Tuning a nanobody against a bacterial glycosyltransferase

The surface this nanobody covers is a stretch of helix, a short strand and the neighboring loops on a family 4 glycosyltransferase from Bacillota. Every structure and outcome described here is computed, and none is measured.

The target sequence, possibly one domain of the protein: DVYKRQDLTFAGNIGKAQNLETILKAASAIEQIPDLAKRVHFHFVGDGTELLNMQKLACELELENTSFYGRRPLEEMLDFYTKSDAMLVSLIGDSIISRTLPGKVQSYMAAGKPIIGAISGDTQRVVKEAKCGFISPEGNVDQLVRNIRKFCLLSVEEREKLGRQARCYYEEQFSKEWFMTYLENHLKEGFLS

The starting nanobody: QVQLQESGGGLVQAGGSLRLSCAASGRTSSIKIMGWFRKAPGKEREFVAAINRRDGSTYYADSVKGRFAFSRDNAKNTVYLQMNSLKPEDTAVYYCVAQAVYIDIYYQAEYYNYWGQGTQVTVSS

Computed backbone of the complex, before any changes:
């Protein structure tokens, strides 16, 4: 009751590549830390080949801090983004994945939300550059727990600033294609005059 | 660590009513959803109804909607299913079920972590 609960949300496909086991093990570890046990709730929105297995694992771990929602319509997904304090990403390590930023990360930044992740590759660099969250290596439960603890110790203003920085970075970096198209169109018009 | 005990089954004529109850014991604070499935001879297990203990939302199979209704005891560890206008097709063993880890998928048996022993409901024509 002294601290506001933080709602952390994973959204999207729940398959083997997403390795949600890492997040569930972190949720379990958090329940064993007295000052964090009631401060974090994990939400999993989506469907996929591993949904049943992850729900069963959460039951085996006796988790009280997780909720699953299955696949949801787009308008409900927007509600989840709005209500979440941070968004979660997890992927297995893969050199192909590390060559491109996952689309999910771009969507989270567009929504203006802090990002907490367990993922290898360029996501760590982008999140660090944007100053919008915390990324641990793929599969690293201990570092993920430490990053969630860091997030929970931030003030409301600090957490909101992470989200604003995510949105700002998105507009500057991922909207460049719109800007280049706009410039090309205006150069074509001005070039002929 | 959760045990579920059903009661209230029996024999009734078509058009009649029965009230099923399910009492939970053990680690009951972990229970998020309670509900009912039924199994008739020669058929697969079928979702009947579920209630979300947090917000009171209820879900019913189309075949029972309008005829069956949940209610809760103030003790909160017992749920009731009032079954009205019973038909011979409702004849089955009724199982109380519970989810210890919330998932917003009520109609699939695989997502229920705990199952009772079942209570027979027989509706004569």
């Amino acid at each position: 009751d002294v601290y506001k609960r933080q709602d952390l949300t994973f959204a999207g496909n729940i398959g083997k590549a997403q390795n949600l086991e890492t997040i569930l093990k972190a949720a379990s570890a958090i329940e064993q830390i007295p000052d964090l046990a009631k401060r974090v709730h994990f939400h999993f929105v989506g469907d996929g080949t591993e949904l049943l297995n992850m729900q069963k694992l959460a039951c085996e771990l006796e988790l009280e801090n997780t909720s699953f929602y299955g696949r949801r319509p787009l308008e409900e997904m927007l509600d989840f983004y709005t209500k979440s304090d941070a968004m979660l990403v997890s992927l297995i390590g893969d050199s192909i994945i590390s060559r491109t930023l996952p689309g999910k990360v771009q969507s989270y930044m567009a929504a203006g939300k802090p990002i907490i992740g367990a993922i290898s590759g360029d996501t760590q660099r982008v999140v660090k550059e944007a100053k919008c969250g915390f990324i641990s290596p793929e599969g690293n439960v201990d570092q993920l727990v430490r990053n969630i603890r860091k997030f929970c110790l931030l003030s409301v203003e600090e957490r909101e600033k992470l989200g604003r920085q995510a949105r700002c970075y998105y507009e500057e970096q991922f909207s460049k294609e719109w800007f280049m198209t706009y410039l090309e169109n205006h150069l074509k018009e001005g070039f002929l005059s | 660590q959760v045990q579920l005990q059903e009661s209230g089954g029996g024999l009734v004529q078509a058009g009649g009513s029965l009230r099923l109850s399910c009492a939970a014991s053990g680690r009951t604070s972990s229970i998020k959803i309670m509900g009912w499935f039924r199994k008739a001879p020669g058929k697969e297990r079928e979702f009947v109804a579920a209630i979300n203990r947090r917000d009171g939302s209820t879900y019913y199979a189309d075949s029972v909607k309008g005829r069956f209704a949940f209610s809760r005891d103030n003790a909160k560890n017992t749920v009731y299913l009032q079954m009205n206008s019973l038909k011979p097709e409702d004849t089955a063993v009724y199982y109380c079920v519970a989810q210890a880890v919330y998932i917003d998928i009520y109609y699939q048996a695989e997502y229920y972590n705990y199952w009772g022993q079942g209570t027979q409901v027989t509706v004569s024509s």

Numbering runs sequentially along each chain, with no antibody scheme. The target's helix presents L51, L52, Q55, K56, A58 and C59, its strand includes S67 and F68, and its loops supply E62, L63, E64, Y69 and R72. Each variant mutates the nanobody and is compared with the parent sequence, the best design so far.

Problem: In CDR3, V101 touches the target's A58, C59 and F68, I103 touches L51, Q55 and F68, and D104 forms a salt bridge with R72. What does V101->H + I103->M + D104->Y do?

Solution: It is predicted to be very harmful, and no reliable complex emerges. Altered hydrophobic contacts or the missing charge could each be responsible.

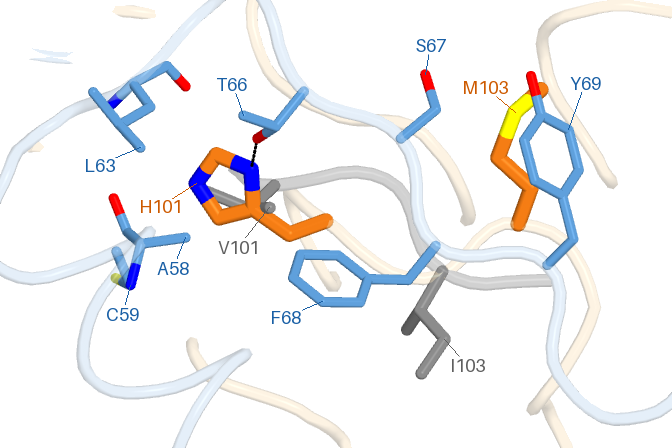
V101->H and I103->M near target A58, C59 and F68, with old side chains gray, new ones orange and target residues blue. The close-ups each come from a single predicted structure, whose polar contacts are dashed; a bond that most other predictions lack is treated as absent in the text.

Problem: Y102 lies against the target's S67 and Y69, D104 pairs with R72, and Y111 covers L51, L52 and Q55. How does Y102->F + D104->G + Y111->K fare?

Solution: It ranks far lower. The nanobody docks differently, with F102 near the target's H43 and F80, and K111 pairing with D7 and D85. These contacts apparently cannot replace the original ones.

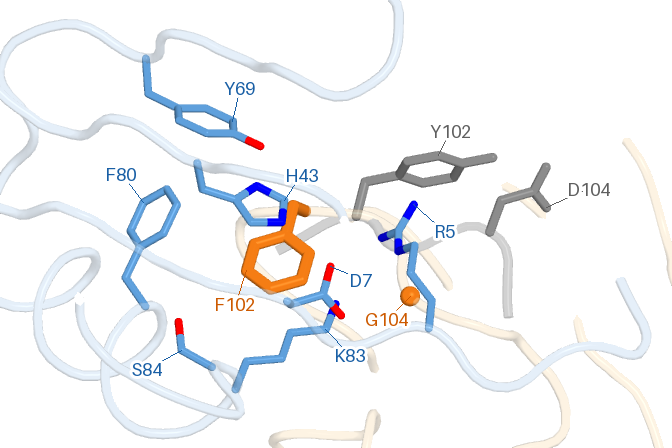
Y102->F and D104->G near target H43, F80 and K83, with the old binder laid onto the new pose.

Problem: Y111 rests on the target's helix at L51, L52 and Q55. What about Y111->E alone?

Solution: The predicted loss is large, and the docking becomes uncertain. A charged carboxylate is probably a poor substitute for an aromatic ring over leucines.

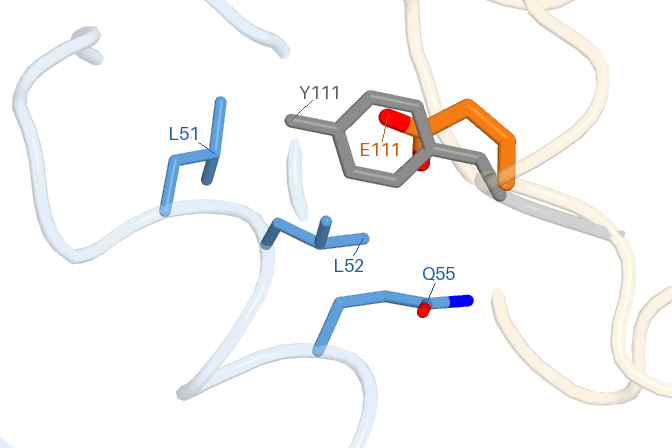
Y111->E beside target L51, L52 and Q55, with the variant laid onto the earlier pose.

Problem: S30 in CDR1 grazes the target's E64, Y111 covers the helix leucines, and N113 in CDR3 touches C59. What follows from S30->K + Y111->D + N113->Y?

Solution: Predicted binding weakens sharply, with no dependable pose. Another acid at 111 is a plausible cause, though the other mutations may contribute.

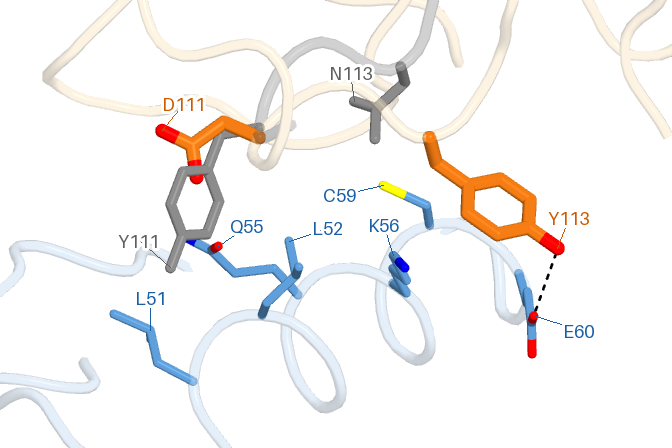
N113->Y and Y111->D near target L51, L52, Q55 and C59.

Problem: N113 sits against the target's C59. What happens with N113->D?

Solution: This is predicted to be harmful. D113 keeps that contact and gains a salt bridge with the target's K56, but the nanobody's Y111 loses its backbone hydrogen bond to Q55. An exposed charge pair may not repay the disturbance.

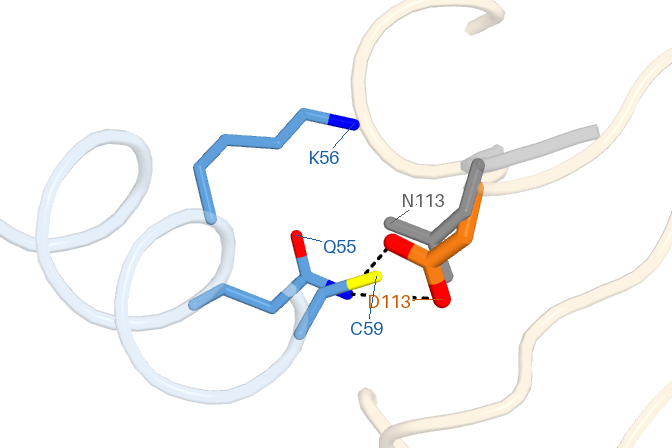
N113->D beside target Q55, K56 and C59.

Problem: Y102 touches the target's S67 and Y69, and its backbone hydrogen-bonds to that of F68. What is the effect of Y102->S?

Solution: The variant ranks far lower and has no trustworthy pose. Serine can make the same backbone bond, so the missing ring is the likely trouble.

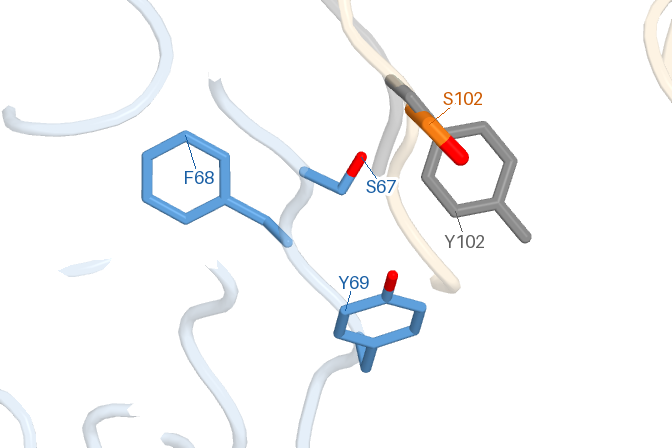
Y102->S beside target S67, F68 and Y69, with the variant laid onto the earlier pose.

Problem: S29 in CDR1 has no lasting contact with the target. How does S29->D turn out?

Solution: It brings a large predicted loss. D29 finds no steady partner either, yet the pose shifts and Y111 loses its hydrogen bond to the target's Q55. The contacts at 29 do not explain this.

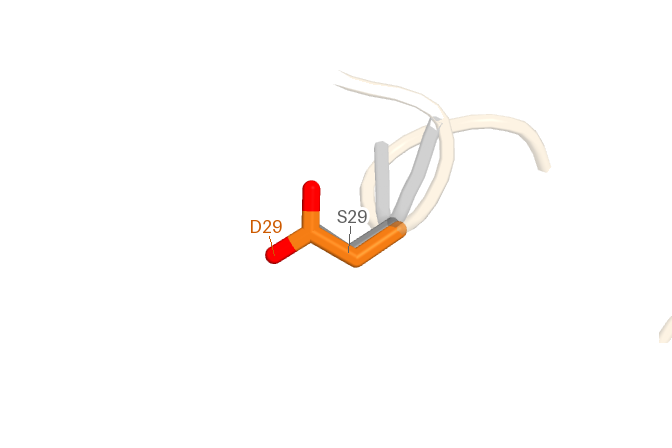
S29->D, with the old binder laid onto the new pose and no target residue close enough to draw.

Problem: S30 brushes the target's E64, Y102 lies along the strand, and D104 pairs with R72. What comes of S30->N + Y102->L + D104->R?

Solution: The combination is predicted to weaken binding greatly, leaving the pose unresolved. Arginine facing the target's R72 could be repulsive, but the ring at 102 is also gone.

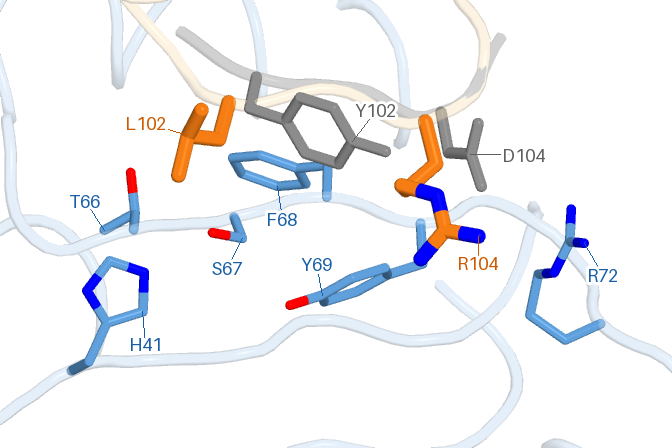
D104->R and Y102->L near target S67, F68, Y69 and R72.

Problem: S30 skims the target's E64, Y102 meets S67, F68 and Y69, and A109 has no steady partner. Where does S30->G + Y102->L + A109->P rank?

Solution: Far lower. L102 keeps the backbone bond to the target's F68 but loses contact with S67 and Y69. That again suggests the ring matters, although glycine and proline could also alter the loops.

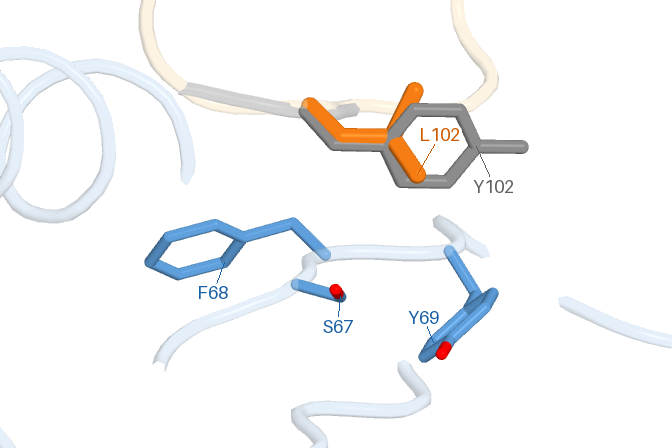
Y102->L beside target S67, F68 and Y69.

Problem: V101 nestles among the target's A58, C59 and F68, with a backbone hydrogen bond to Q55. What does V101->I change?

Solution: It is predicted to weaken binding. I101 keeps those contacts and also leans on the target's Q55 and L63. The contacts give no clear reason for the loss, though the extra carbon may crowd a snug site.

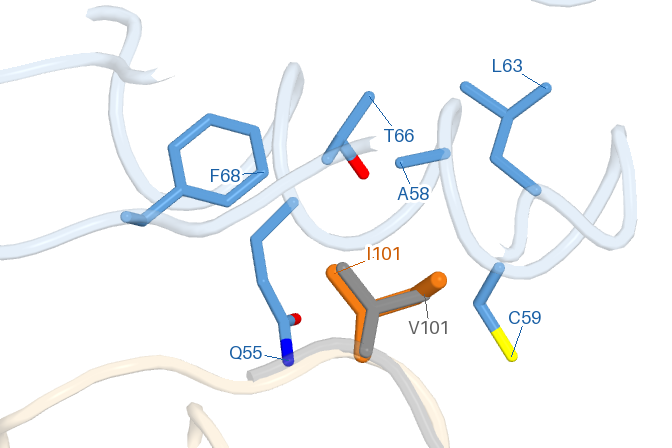
V101->I among target Q55, A58, C59, L63 and F68.

Problem: K32 in CDR1 forms a salt bridge with the target's E64, I103 touches L51, Q55 and F68, and D104 pairs with R72. How does K32->N + I103->L + D104->E compare?

Solution: It is predicted to be harmless, ranking about level, and the parent sequence stays. L103 and E104 keep their predecessors' partners. N32 loses the salt bridge, while the nanobody's S29 and R54 gain hydrogen bonds to the target's E64 and S67. Gains and losses may cancel.

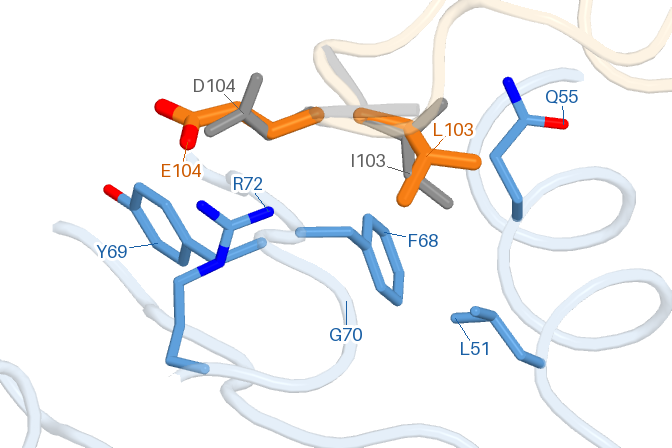
I103->L and D104->E near target L51, Q55, F68 and R72.

Problem: S30 grazes the target's E64, D104 meets F68, Y69 and R72, and N113 touches C59. What about S30->I + D104->G + N113->S?

Solution: A large predicted loss follows, without a credible pose. Glycine cannot pair with the target's R72, which may be part of the cause.

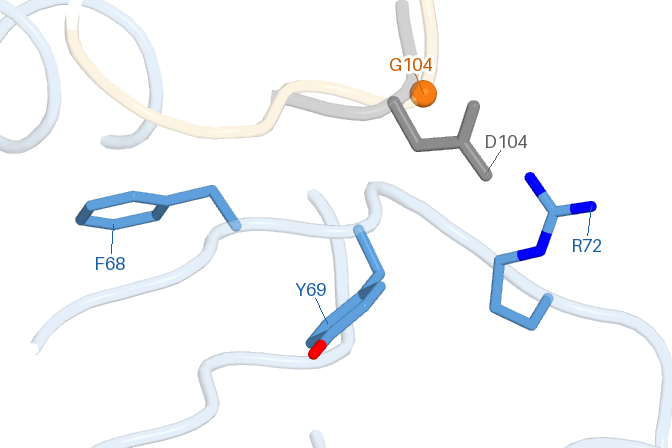
D104->G beside target F68, Y69 and R72.

Problem: E110 in CDR3 rests against the target's L52. What does E110->Q do?

Solution: It is predicted to be helpful and becomes the parent sequence. Q110 keeps the same contact. A neutral amide probably sits beside leucine more comfortably than a carboxylate, which prefers water.

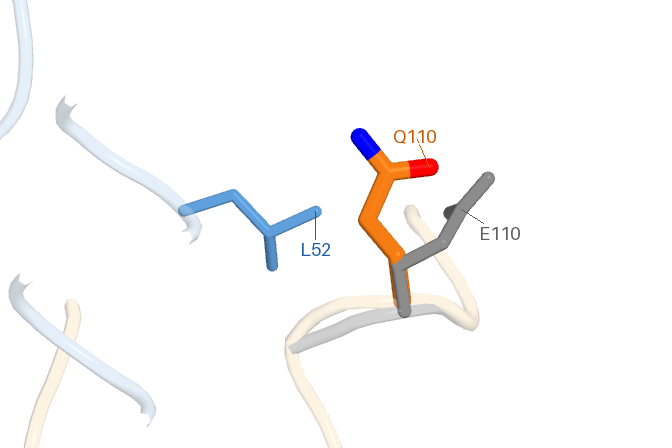
E110->Q beside target L52.

Problem: In this parent sequence, S29 and S30 both brush the target's E64, and D104 meets F68, Y69 and R72. How does S29->V + S30->N + D104->E fare?

Solution: It ranks higher and is carried forward. V29 still only grazes the target's E64, N30 settles against it, and E104 keeps the R72 salt bridge. The nanobody's A100 gains contact with C59, while K32 lets go of E64 and Y111 loses its L51 contact and Q55 hydrogen bond. The loops may seat better overall, but no single mutation can be credited.

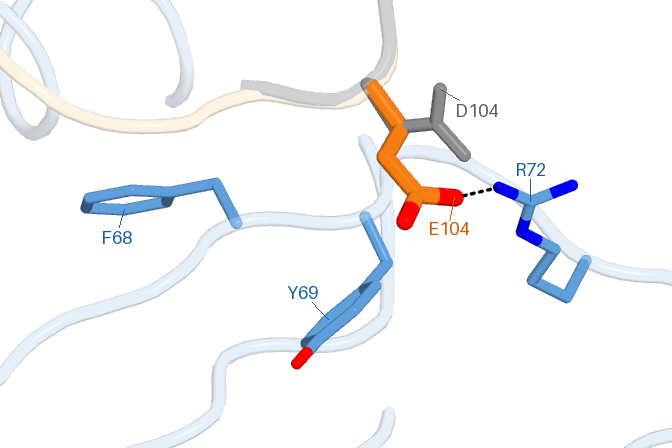
D104->E beside target F68, Y69 and R72.

Problem: N30 now lies against the target's E64, E104 pairs with R72, and Q110 touches L52. What happens with N30->S + E104->D + Q110->E?

Solution: These reversions are predicted to be harmful. K32 and Y111 recover their lost contacts, but S30 only skims the target's E64 and A100 leaves C59. V29 remains, so it seems unable to sustain the gains alone.

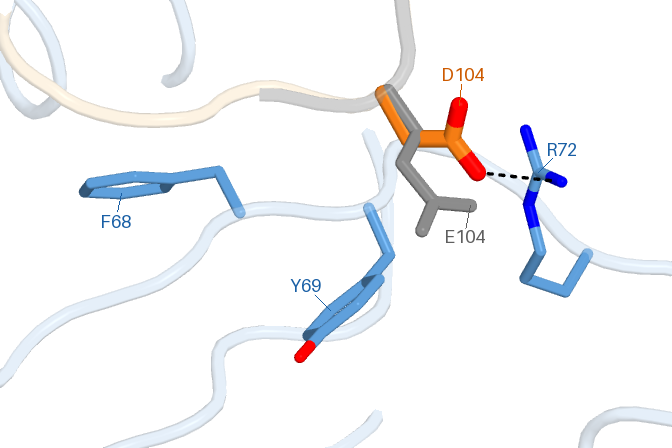
E104->D beside target F68, Y69 and R72.

Problem: In the parent sequence, N113 touches the target's C59 and hydrogen-bonds to Q55. What is the effect of N113->A?

Solution: The predicted loss is large. A113 has no steady contact, and the nanobody's V101 also loses its hydrogen bond to the target's Q55. Together with the aspartate result, this suggests that the neutral amide helps seat CDR3 on the helix.

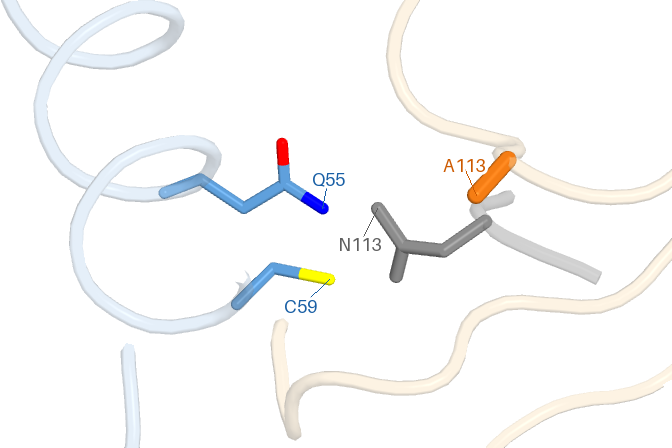
N113->A beside target Q55 and C59.

Problem: N30 touches the target's E64, Y102 lies along the strand, and N113 meets Q55 and C59. Where does N30->Y + Y102->L + N113->Q land?

Solution: It ranks far lower, with no reliable docking. Changes at both 102 and 113 have been costly alone, so the blame cannot be assigned.

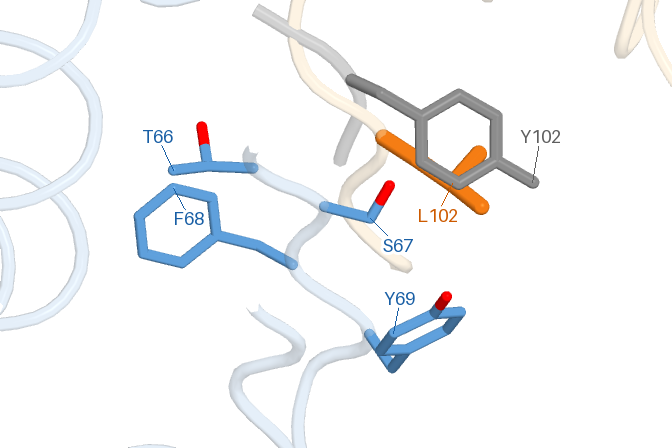
Y102->L near target S67, F68 and Y69, with the variant laid onto the earlier pose.

The best design carries S29->V + S30->N + D104->E + E110->Q. It ranks far higher than the start and has a confidently predicted interface.

Its sequence: QVQLQESGGGLVQAGGSLRLSCAASGRTVNIKIMGWFRKAPGKEREFVAAINRRDGSTYYADSVKGRFAFSRDNAKNTVYLQMNSLKPEDTAVYYCVAQAVYIEIYYQAQYYNYWGQGTQVTVSS

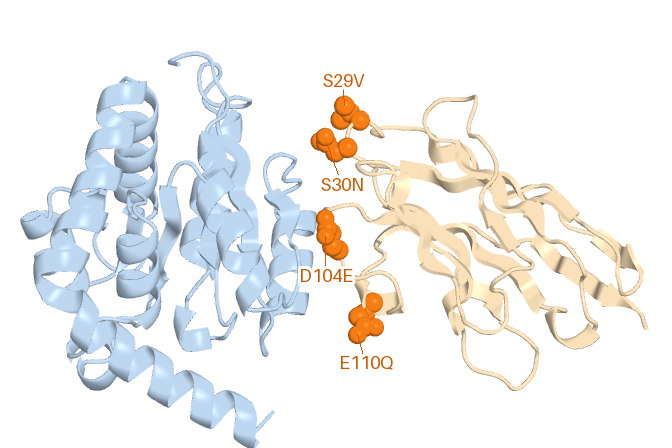
The final complex, with the target pale blue, the nanobody pale orange and side chains that differ from the start as orange spheres.

The predictions favor a CDR3 that spans the target's helix and strand. Along the strand, they favor tyrosine at 102 against S67 and Y69, backbone hydrogen bonds from 102 and 104 to F68, and an acid at 104 facing R72. Toward the helix, they favor a compact valine at 101, isoleucine or perhaps leucine at 103, neutral glutamine at 110 and tyrosine at 111 over L52, and asparagine at 113 beside Q55 and C59. In CDR1, the best design pairs R27 with the target's E62 and E64 and sets N30 against E64, while the K32 salt bridge appears dispensable.

The predictions disfavor acids at 29, 110, 111 and 113, extra bulk at 101, and shrinking 102 or 113. On this surface, an added contact or salt bridge is not enough to expect stronger binding.